Side-chain substitutions in an antibody Fv against UPF0235 protein A2103_04590

The target is UPF0235 protein A2103_04590 from Gammaproteobacteria: MRSDNFYHWEKENLIVQVHAQPRAKRDEIAGVYDHALKVRIKAPPVDGKANDYLCRFLADQFEVPIRQVILKSGEHDRKKRFQIHAPQKLPKEISADDKQNRTR

The starting Fv, numbered sequentially along each chain, is: VH: QVQLVQSGAEVKKPGSSVKVSCRASGGTFSISAISWVRQAPGQGLEWMGGISVFFDTAHYAQKFQGRVTITADASTSTAYMELSSLRSEDTAVYYCARGNVSIGGPVSLGFGHLAYWGQGTLVTVSS VL: AIRMTQSPSSVSASVGDRVTITCRASQSIKNKTAWYQQKPGKAPKLLIYSVSNLQSGVPSRFSGSGSGTDFTLTISSLQPEDFATYYCQQRRYNVVTFGPGTKVDIK

A model of the two together, with the target as the first chain:
Amino acid sequence: MRSDNFYHWEKENLIVQVHAQPRAKRDEIAGVYDHALKVRIKAPPVDGKANDYLCRFLADQFEVPIRQVILKSGEHDRKKRFQIHAPQKLPKEISADDKQNRTR
Amino acid sequence: QVQLVQSGAEVKKPGSSVKVSCRASGGTFSISAISWVRQAPGQGLEWMGGISVFFDTAHYAQKFQGRVTITADASTSTAYMELSSLRSEDTAVYYCARGNVSIGGPVSLGFGHLAYWGQGTLVTVSS
Amino acid sequence: AIRMTQSPSSVSASVGDRVTITCRASQSIKNKTAWYQQKPGKAPKLLIYSVSNLQSGVPSRFSGSGSGTDFTLTISSLQPEDFATYYCQQRRYNVVTFGPGTKVDIK
Repeated sequence: MRSDNFYHWEKENLIVQVHAQPRAKRDEIAGVYDHALKVRIKAPPVDGKANDYLCRFLADQFEVPIRQVILKSGEHDRKKRFQIHAPQKLPKEISADDKQNRTR
Repeated sequence: QVQLVQSGAEVKKPGSSVKVSCRASGGTFSISAISWVRQAPGQGLEWMGGISVFFDTAHYAQKFQGRVTITADASTSTAYMELSSLRSEDTAVYYCARGNVSIGGPVSLGFGHLAYWGQGTLVTVSS
Repeated sequence: AIRMTQSPSSVSASVGDRVTITCRASQSIKNKTAWYQQKPGKAPKLLIYSVSNLQSGVPSRFSGSGSGTDFTLTISSLQPEDFATYYCQQRRYNVVTFGPGTKVDIK
């Protein structure tokens, strides 16, 4: 990718790099760090459970059904790539840039 | 300050079509979602559908699927609703509406709570 | 599709009365609710969003509560300007459904 951003748009799909921080006191989007969206979650760092929890949290934050949140890579890594189809809400860290959104 | 201004009242014959416009001002149109809601005389509110301008994607209530087309023109900040094959029971006031504008925080791209409403457009279908 | 019902369909009340309107969804809509006030000949006005958040400019005598499928709008002390029809709304799954409305009339 030519962009240094932690996200980009592929038509209606938001592709976002996430840095997961488990065992947090609260679930939250904690800004941008090292080219990733930092996401704190209360779940323990057990990959299967942490990944499921993270998907549910992202689905809630972007206001989409869980089936529209897809872990694309980083299943066993703290730095993960997600695809979010047609998000209905964007956190402040992500801009609604329109050029990449308009075409199929 | 967001304002929604709709086109004027129309009288139509059964079987024809109507296209109502909704011009938005005072907000970022490209990230808005515009809903269309109608109200027949003495009746409740009925959501017909809406358009996510950001995704250029319309969604329709099942009752209106096939008869309604909702579009948006970002260059004029205007949304449109076209209802075809008009019947007398389509006589109603047609409203456009949109959700709140978020400044400096999370951005809503979908159909949210409807904070801003147009003035309404009366469409009368009579022979 | 999610169906919404409201109760009562109408109520006659006096200035100063406490009025409670309930709304029920056919399945969970989480916190994806809103309440609207409509007076004759006017567009609806948003009162409450996301269960209990008061829209800017709405008097504090209006309040909302509930969760899941059952939601309530309360007017703690009815004022002359509150005689109107009230609608609940859900927006879960990016589809909007209104309740049938509750008319609040002066007694």

All structures and binding effects here are computed predictions, not experimental findings.

The first design carries heavy Phe55Tyr in CDR-H2, and the prediction is that binding goes up. Phenylalanine packs against target Trp9, Glu12, Ala86 and Pro87. Tyrosine keeps all but Trp9 and adds a hydrogen bond to the Pro87 backbone, while heavy Thr57 loses its bond to target Glu12. The new hydroxyl probably pays for these losses by anchoring the ring. This design becomes the incumbent, the best so far and the basis for further substitutions.

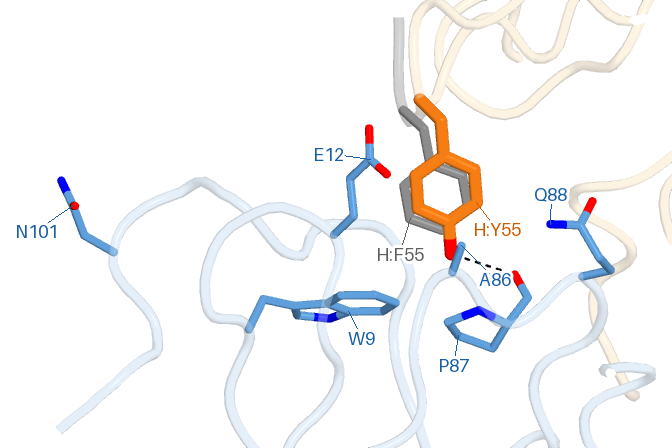
Heavy Phe55Tyr near target Trp9, Glu12, Ala86 and Pro87, with the old side chain gray, the new one orange and target residues blue. The close-ups each come from a single predicted structure, whose polar contacts are dashed; the text counts only contacts that most of the models share.

With heavy Ile31Thr in CDR-H1 and Gly110Val in CDR-H3, modelled affinity seems lower than the incumbent's. Threonine packs on target Ala96, which isoleucine only grazes. Valine packs on target Gln88 but lacks glycine's backbone hydrogen bond to it, and heavy Tyr55 stops packing on target Pro87. The lost bond is a plausible cause, although the substitutions cannot be judged separately.

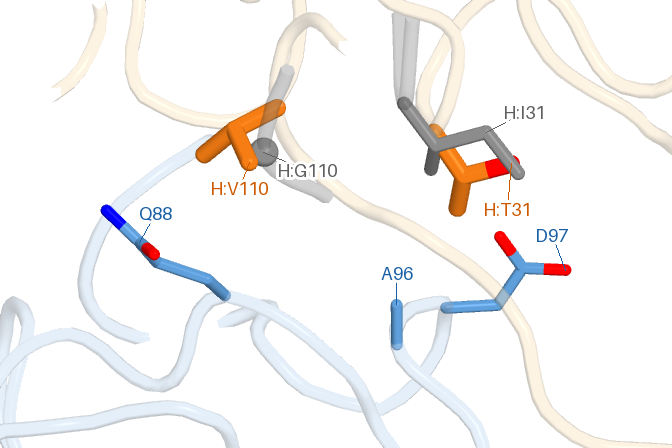
Heavy Ile31Thr and Gly110Val with target Gln88 and Ala96.

Heavy Tyr55Gly is predicted to weaken binding greatly. Glycine has no side chain to replace the ring's packing or its bond to target Pro87, and no reliable complex emerges. The tyrosine appears to be a major anchor.

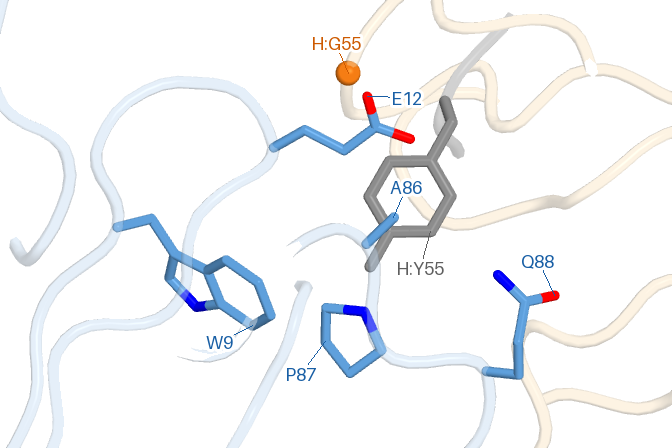
Heavy Tyr55Gly with target Glu12, Ala86 and Pro87.

When heavy Tyr55Gln is paired with heavy Val107Thr in CDR-H3, predicted engagement fades sharply. Glutamine can form hydrogen bonds but offers no ring, and threonine adds polarity where valine bonds, backbone to backbone, with target Leu90. The Fv cannot be placed with confidence, so the fate of these contacts is unknown.

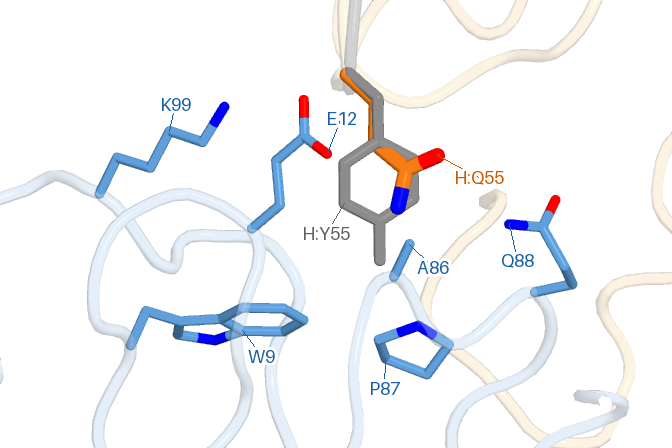
Heavy Tyr55Gln, from the variant laid onto the incumbent's pose, with target Glu12, Ala86 and Pro87.

The heavy Pro106Val and Leu109Trp mutant, altered twice in CDR-H3, is expected to bind far less avidly than the incumbent. Valine packs on target Lys89 as proline does. Tryptophan retains leucine's backbone bond to target Gln88 and its packing on Gln88 and Leu90, and also reaches Trp9, Pro87 and Ala96. These added contacts do not explain the decline; crowding by the large ring or loss of proline's rigidity might.

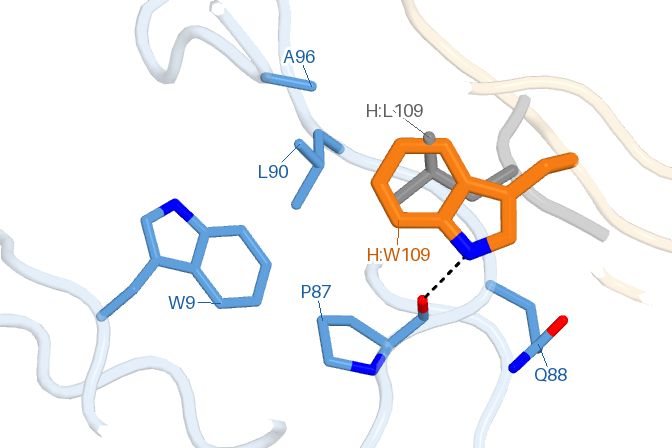
Heavy Leu109Trp with target Trp9, Pro87, Gln88, Leu90 and Ala96.

For heavy Phe54Val with Leu109Lys, the prediction is that binding falls steeply. In the incumbent, heavy Phe54 of CDR-H2 lies against target Trp9, Ala96 and Lys99, and its backbone bonds to Lys99. The design shrinks this ring to a short branch and puts a charge where leucine meets target Leu90. Either could spoil nonpolar packing, but the modelled arrangement is too uncertain to tell.

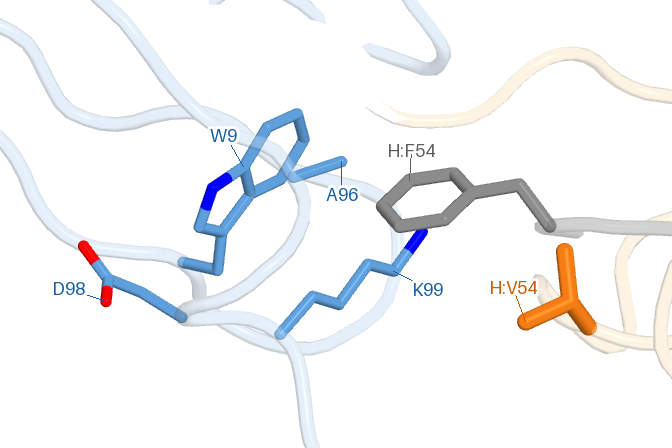
Heavy Phe54Val with target Trp9, Ala96 and Lys99.

Heavy Phe54Trp alone seemingly lowers affinity in the prediction. Tryptophan still packs on target Trp9 and Ala96, while the remaining packing and the backbone bond shift from Lys99 to Arg102. Such similar contacts explain little, though the larger ring may fit less comfortably.

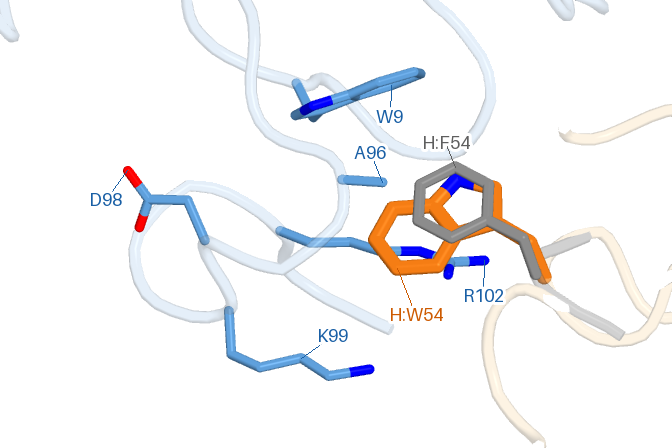
Heavy Phe54Trp with target Trp9, Ala96, Lys99 and Arg102.

Heavy Ser108Ile, in CDR-H3, strengthens computed binding. Serine only brushes target Gln88 and Lys89, whereas isoleucine packs against Lys89. Lysine's charge sits at the end of a hydrocarbon chain, which probably offers isoleucine a nonpolar surface. This design becomes the incumbent, carrying heavy Tyr55 and Ile108.

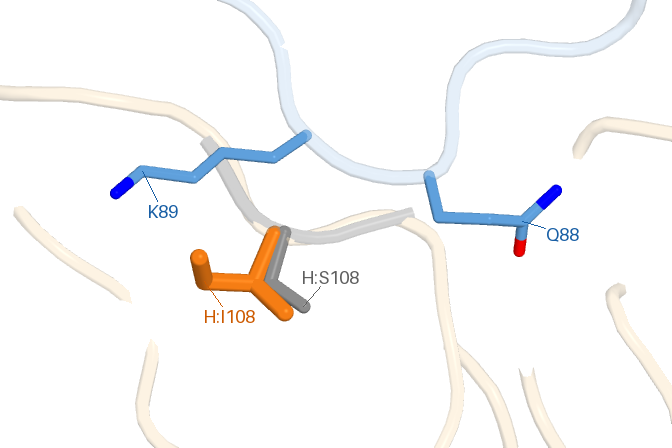
Heavy Ser108Ile with target Gln88 and Lys89.

With heavy Phe54Asn and light Tyr93Pro in CDR-L3, predicted engagement likely fades. Asparagine gives up the ring's packing on target Trp9, Ala96 and Arg102 for glancing contact with Ala96 through Lys99. Proline packs on target Val64 and Pro65, where tyrosine has no stable partner, and heavy Ser30 gains a hydrogen bond to target Asp98. Light Asn94, however, loses its bond and packing with target Gln88. The losses apparently outweigh the gains, with neither substitution isolated.

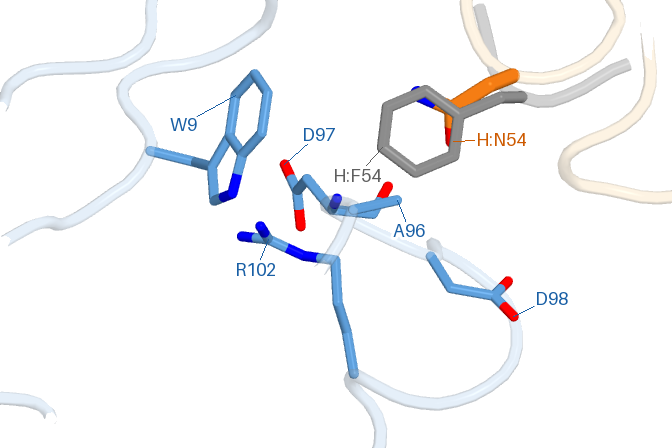
Heavy Phe54Asn with target Trp9, Ala96, Asp98 and Arg102.

The heavy Tyr55Met mutant should, by prediction, bind much less avidly than the incumbent. Methionine covers target Glu12, Ala86 and Pro87 and adds Trp9, but makes no bond to the Pro87 backbone. A flexible chain that touches the same residues seems a poor replacement for a rigid, hydrogen-bonded ring.

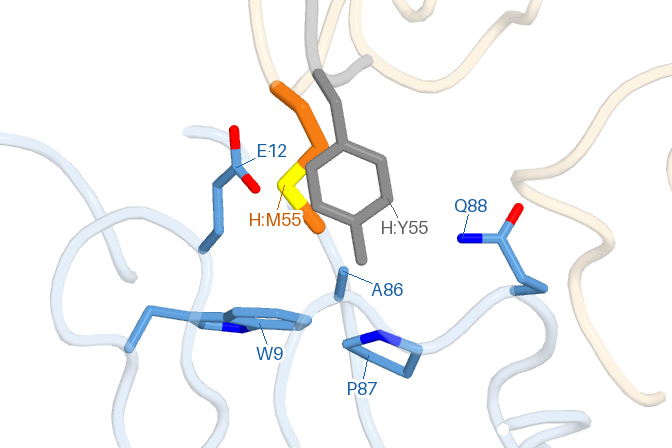
Heavy Tyr55Met with target Trp9, Glu12, Ala86 and Pro87.

The prediction for heavy Gly110Asp is that binding goes down. Aspartate trades the backbone bond to target Gln88 for packing and brings a negative charge close to target Glu63. Light Arg91 loses its salt bridge to Glu63, while light Lys32 and Asn94 stop packing on Glu63 and Gln88, respectively. Crowding and repulsion together probably disturb the light chain's hold.

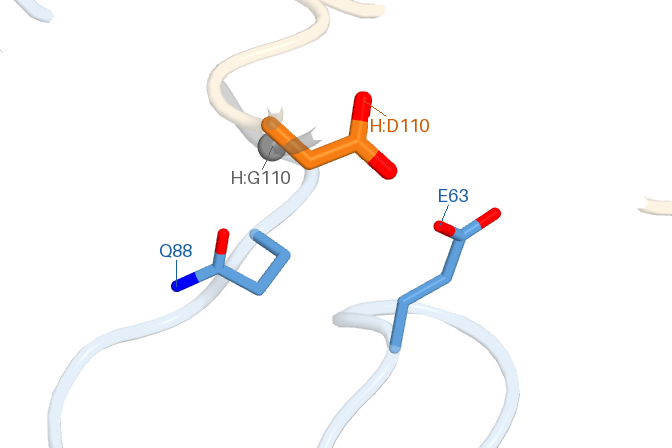
Heavy Gly110Asp with target Glu63 and Gln88.

The conservative pair heavy Val107Leu and Leu109Ile appears to have lower computed affinity than the incumbent. The backbone bonds to target Leu90 and Gln88 persist, and isoleucine packs on both residues as leucine does. The contacts leave the result unexplained, although altered branching could affect the loop's fit.

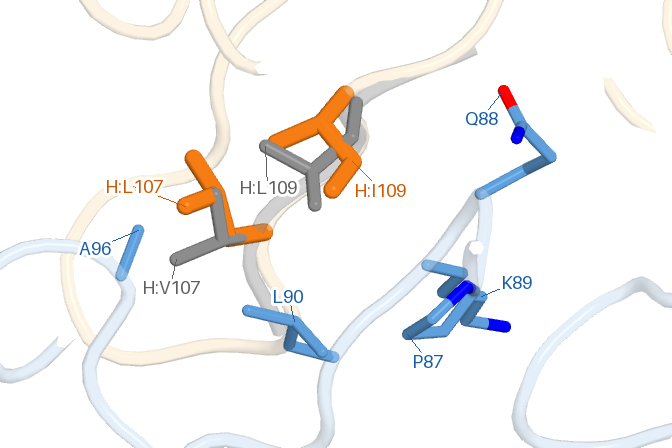
Heavy Val107Leu and Leu109Ile with target Gln88, Leu90 and Ala96.

Heavy Val107Asp weakens modelled binding severely. The backbone bond to target Leu90 survives, so no lost contact accounts for the change. One possibility is that a carboxylate is costly to strip of water so close to a nonpolar residue.

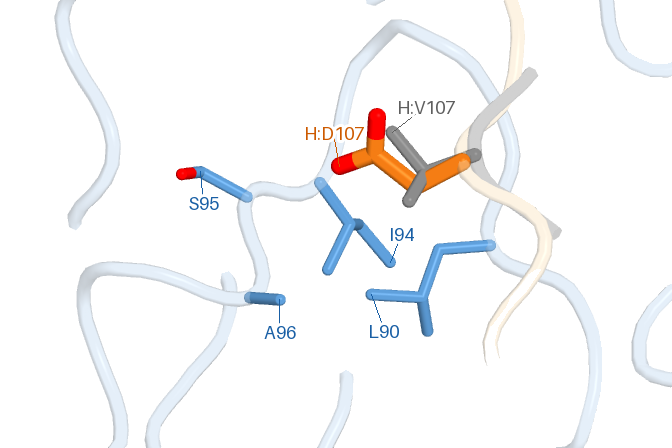
Heavy Val107Asp with target Leu90, Ile94 and Ala96.

Predicted engagement likely diminishes with heavy Ile108Val and Gly110Ser. The shorter valine loses the packing on target Lys89 and just skims Gln88. Serine keeps the backbone bond to Gln88 and packs against it. Elsewhere, light Asn94 stops packing on Gln88, and heavy Ile31 gains contact with target Ala96. Either reduced reach at 108 or added bulk at 110 could be responsible.

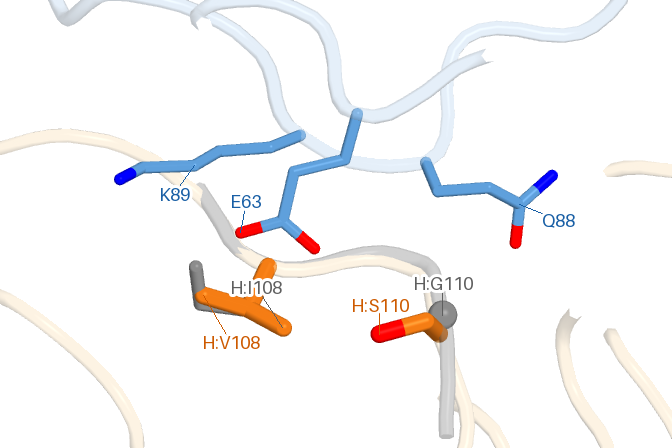
Heavy Ile108Val and Gly110Ser with target Glu63, Gln88 and Lys89.

The heavy Gly110Gln mutant is expected to bind less avidly than the incumbent. Glutamine packs on target Gln88, but the backbone bond disappears, along with light Asn94's bond and packing there. Heavy Ile31 again picks up target Ala96. Since neutral replacements fare poorly as well as aspartate, position 110 seems to have little room for a side chain.

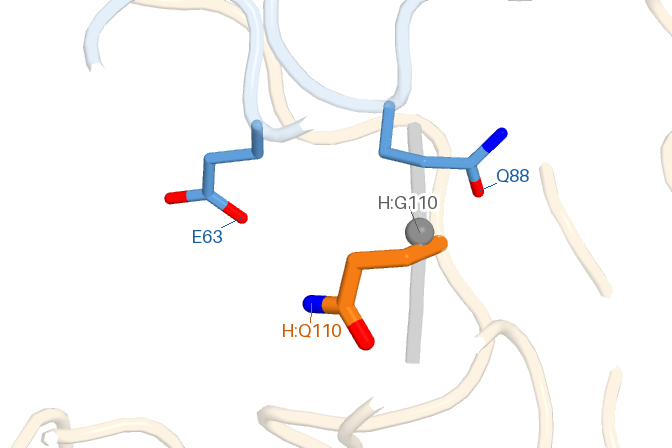
Heavy Gly110Gln with target Glu63 and Gln88.

For heavy Tyr55Ile, the computed call is a large drop in binding. Isoleucine packs on target Trp9 and Ala86 but loses Glu12 and Pro87, including the hydrogen bond. Heavy Ile31 and Val107 gain packing on target Ala96, apparently without compensating. Hydrophobicity alone seems insufficient at 55.

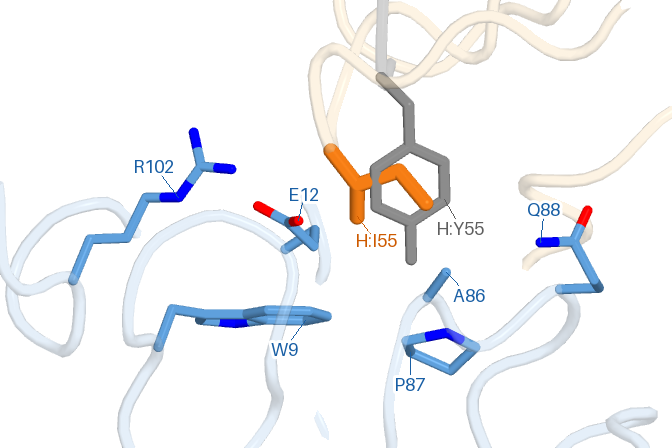
Heavy Tyr55Ile with target Trp9, Glu12, Ala86 and Pro87.

With heavy Tyr55Pro, predicted affinity is seemingly far below the incumbent's. No dependable binding geometry is found. Proline lacks the reach and hydroxyl that tyrosine brings to target Pro87, and it may also distort CDR-H2.

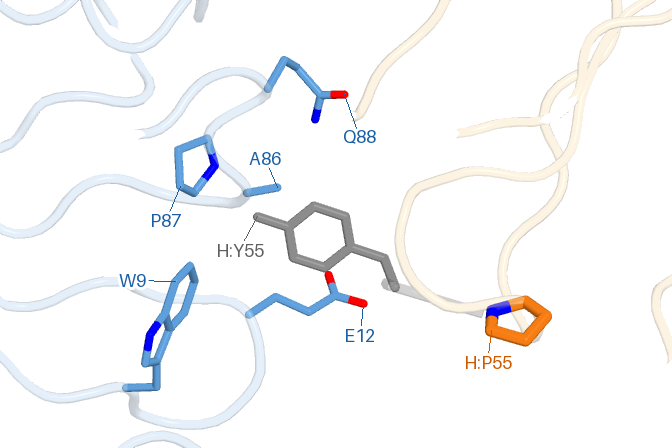
Heavy Tyr55Pro, from the variant laid onto the incumbent's pose, with target Glu12, Ala86 and Pro87.

Heavy Ser102His with Pro106Thr, both in CDR-H3, is predicted to strengthen binding. Neither serine nor histidine at 102 contacts the target consistently, and threonine packs on target Lys89 as proline does. The contacts do not explain the gain, which may reflect loop conformation and belongs to the pair. Both substitutions are retained.

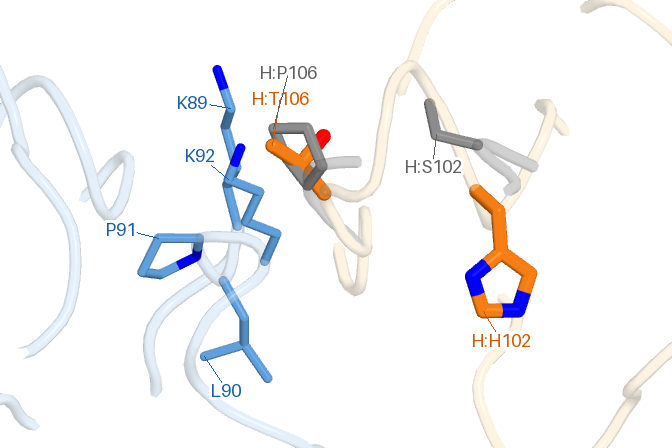
Heavy Ser102His and Pro106Thr with target Lys89, Leu90, Pro91 and Lys92.

The best design overall combines heavy Phe55Tyr, Ser102His, Pro106Thr and Ser108Ile. It has a confidently modelled interface and is predicted to bind far better than the starting Fv: VH: QVQLVQSGAEVKKPGSSVKVSCRASGGTFSISAISWVRQAPGQGLEWMGGISVFYDTAHYAQKFQGRVTITADASTSTAYMELSSLRSEDTAVYYCARGNVHIGGTVILGFGHLAYWGQGTLVTVSS VL: AIRMTQSPSSVSASVGDRVTITCRASQSIKNKTAWYQQKPGKAPKLLIYSVSNLQSGVPSRFSGSGSGTDFTLTISSLQPEDFATYYCQQRRYNVVTFGPGTKVDIK

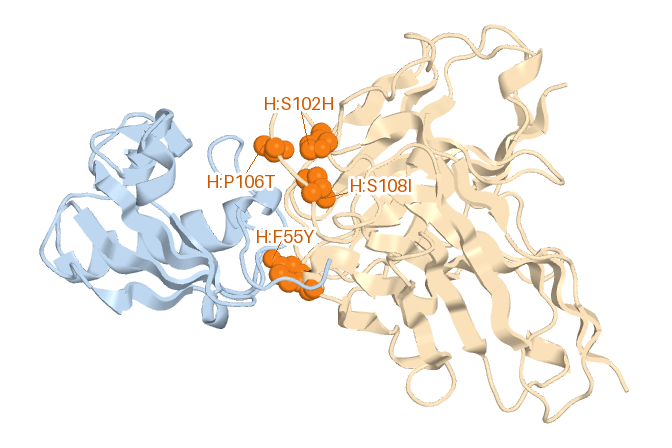
The final complex, with the target pale blue, the binder pale orange and the side chains that differ from the start as orange spheres.

The predictions favor two aromatic anchors in CDR-H2: heavy Phe54 against target Trp9 and Ala96, and heavy Tyr55 packed on target Glu12, Ala86 and Pro87 and bonded to the Pro87 backbone. In CDR-H3, they favor backbone bonds from heavy Val107 to target Leu90 and from heavy Leu109 and Gly110 to target Gln88. Medium-sized nonpolar side chains suit 107 to 109, with isoleucine reaching target Lys89, and heavy His102 and Thr106 are favored together. The light chain supplies polar partners: Lys30 forms a salt bridge with target Asp60, Lys32 and Arg91 do so with target Glu63, and Asn94 bonds to target Gln88, though none of these is varied directly. On the heavy chain, the predictions argue against a nonaromatic residue at 55, a larger ring at 54, a negative charge at 107 and any side chain at 110.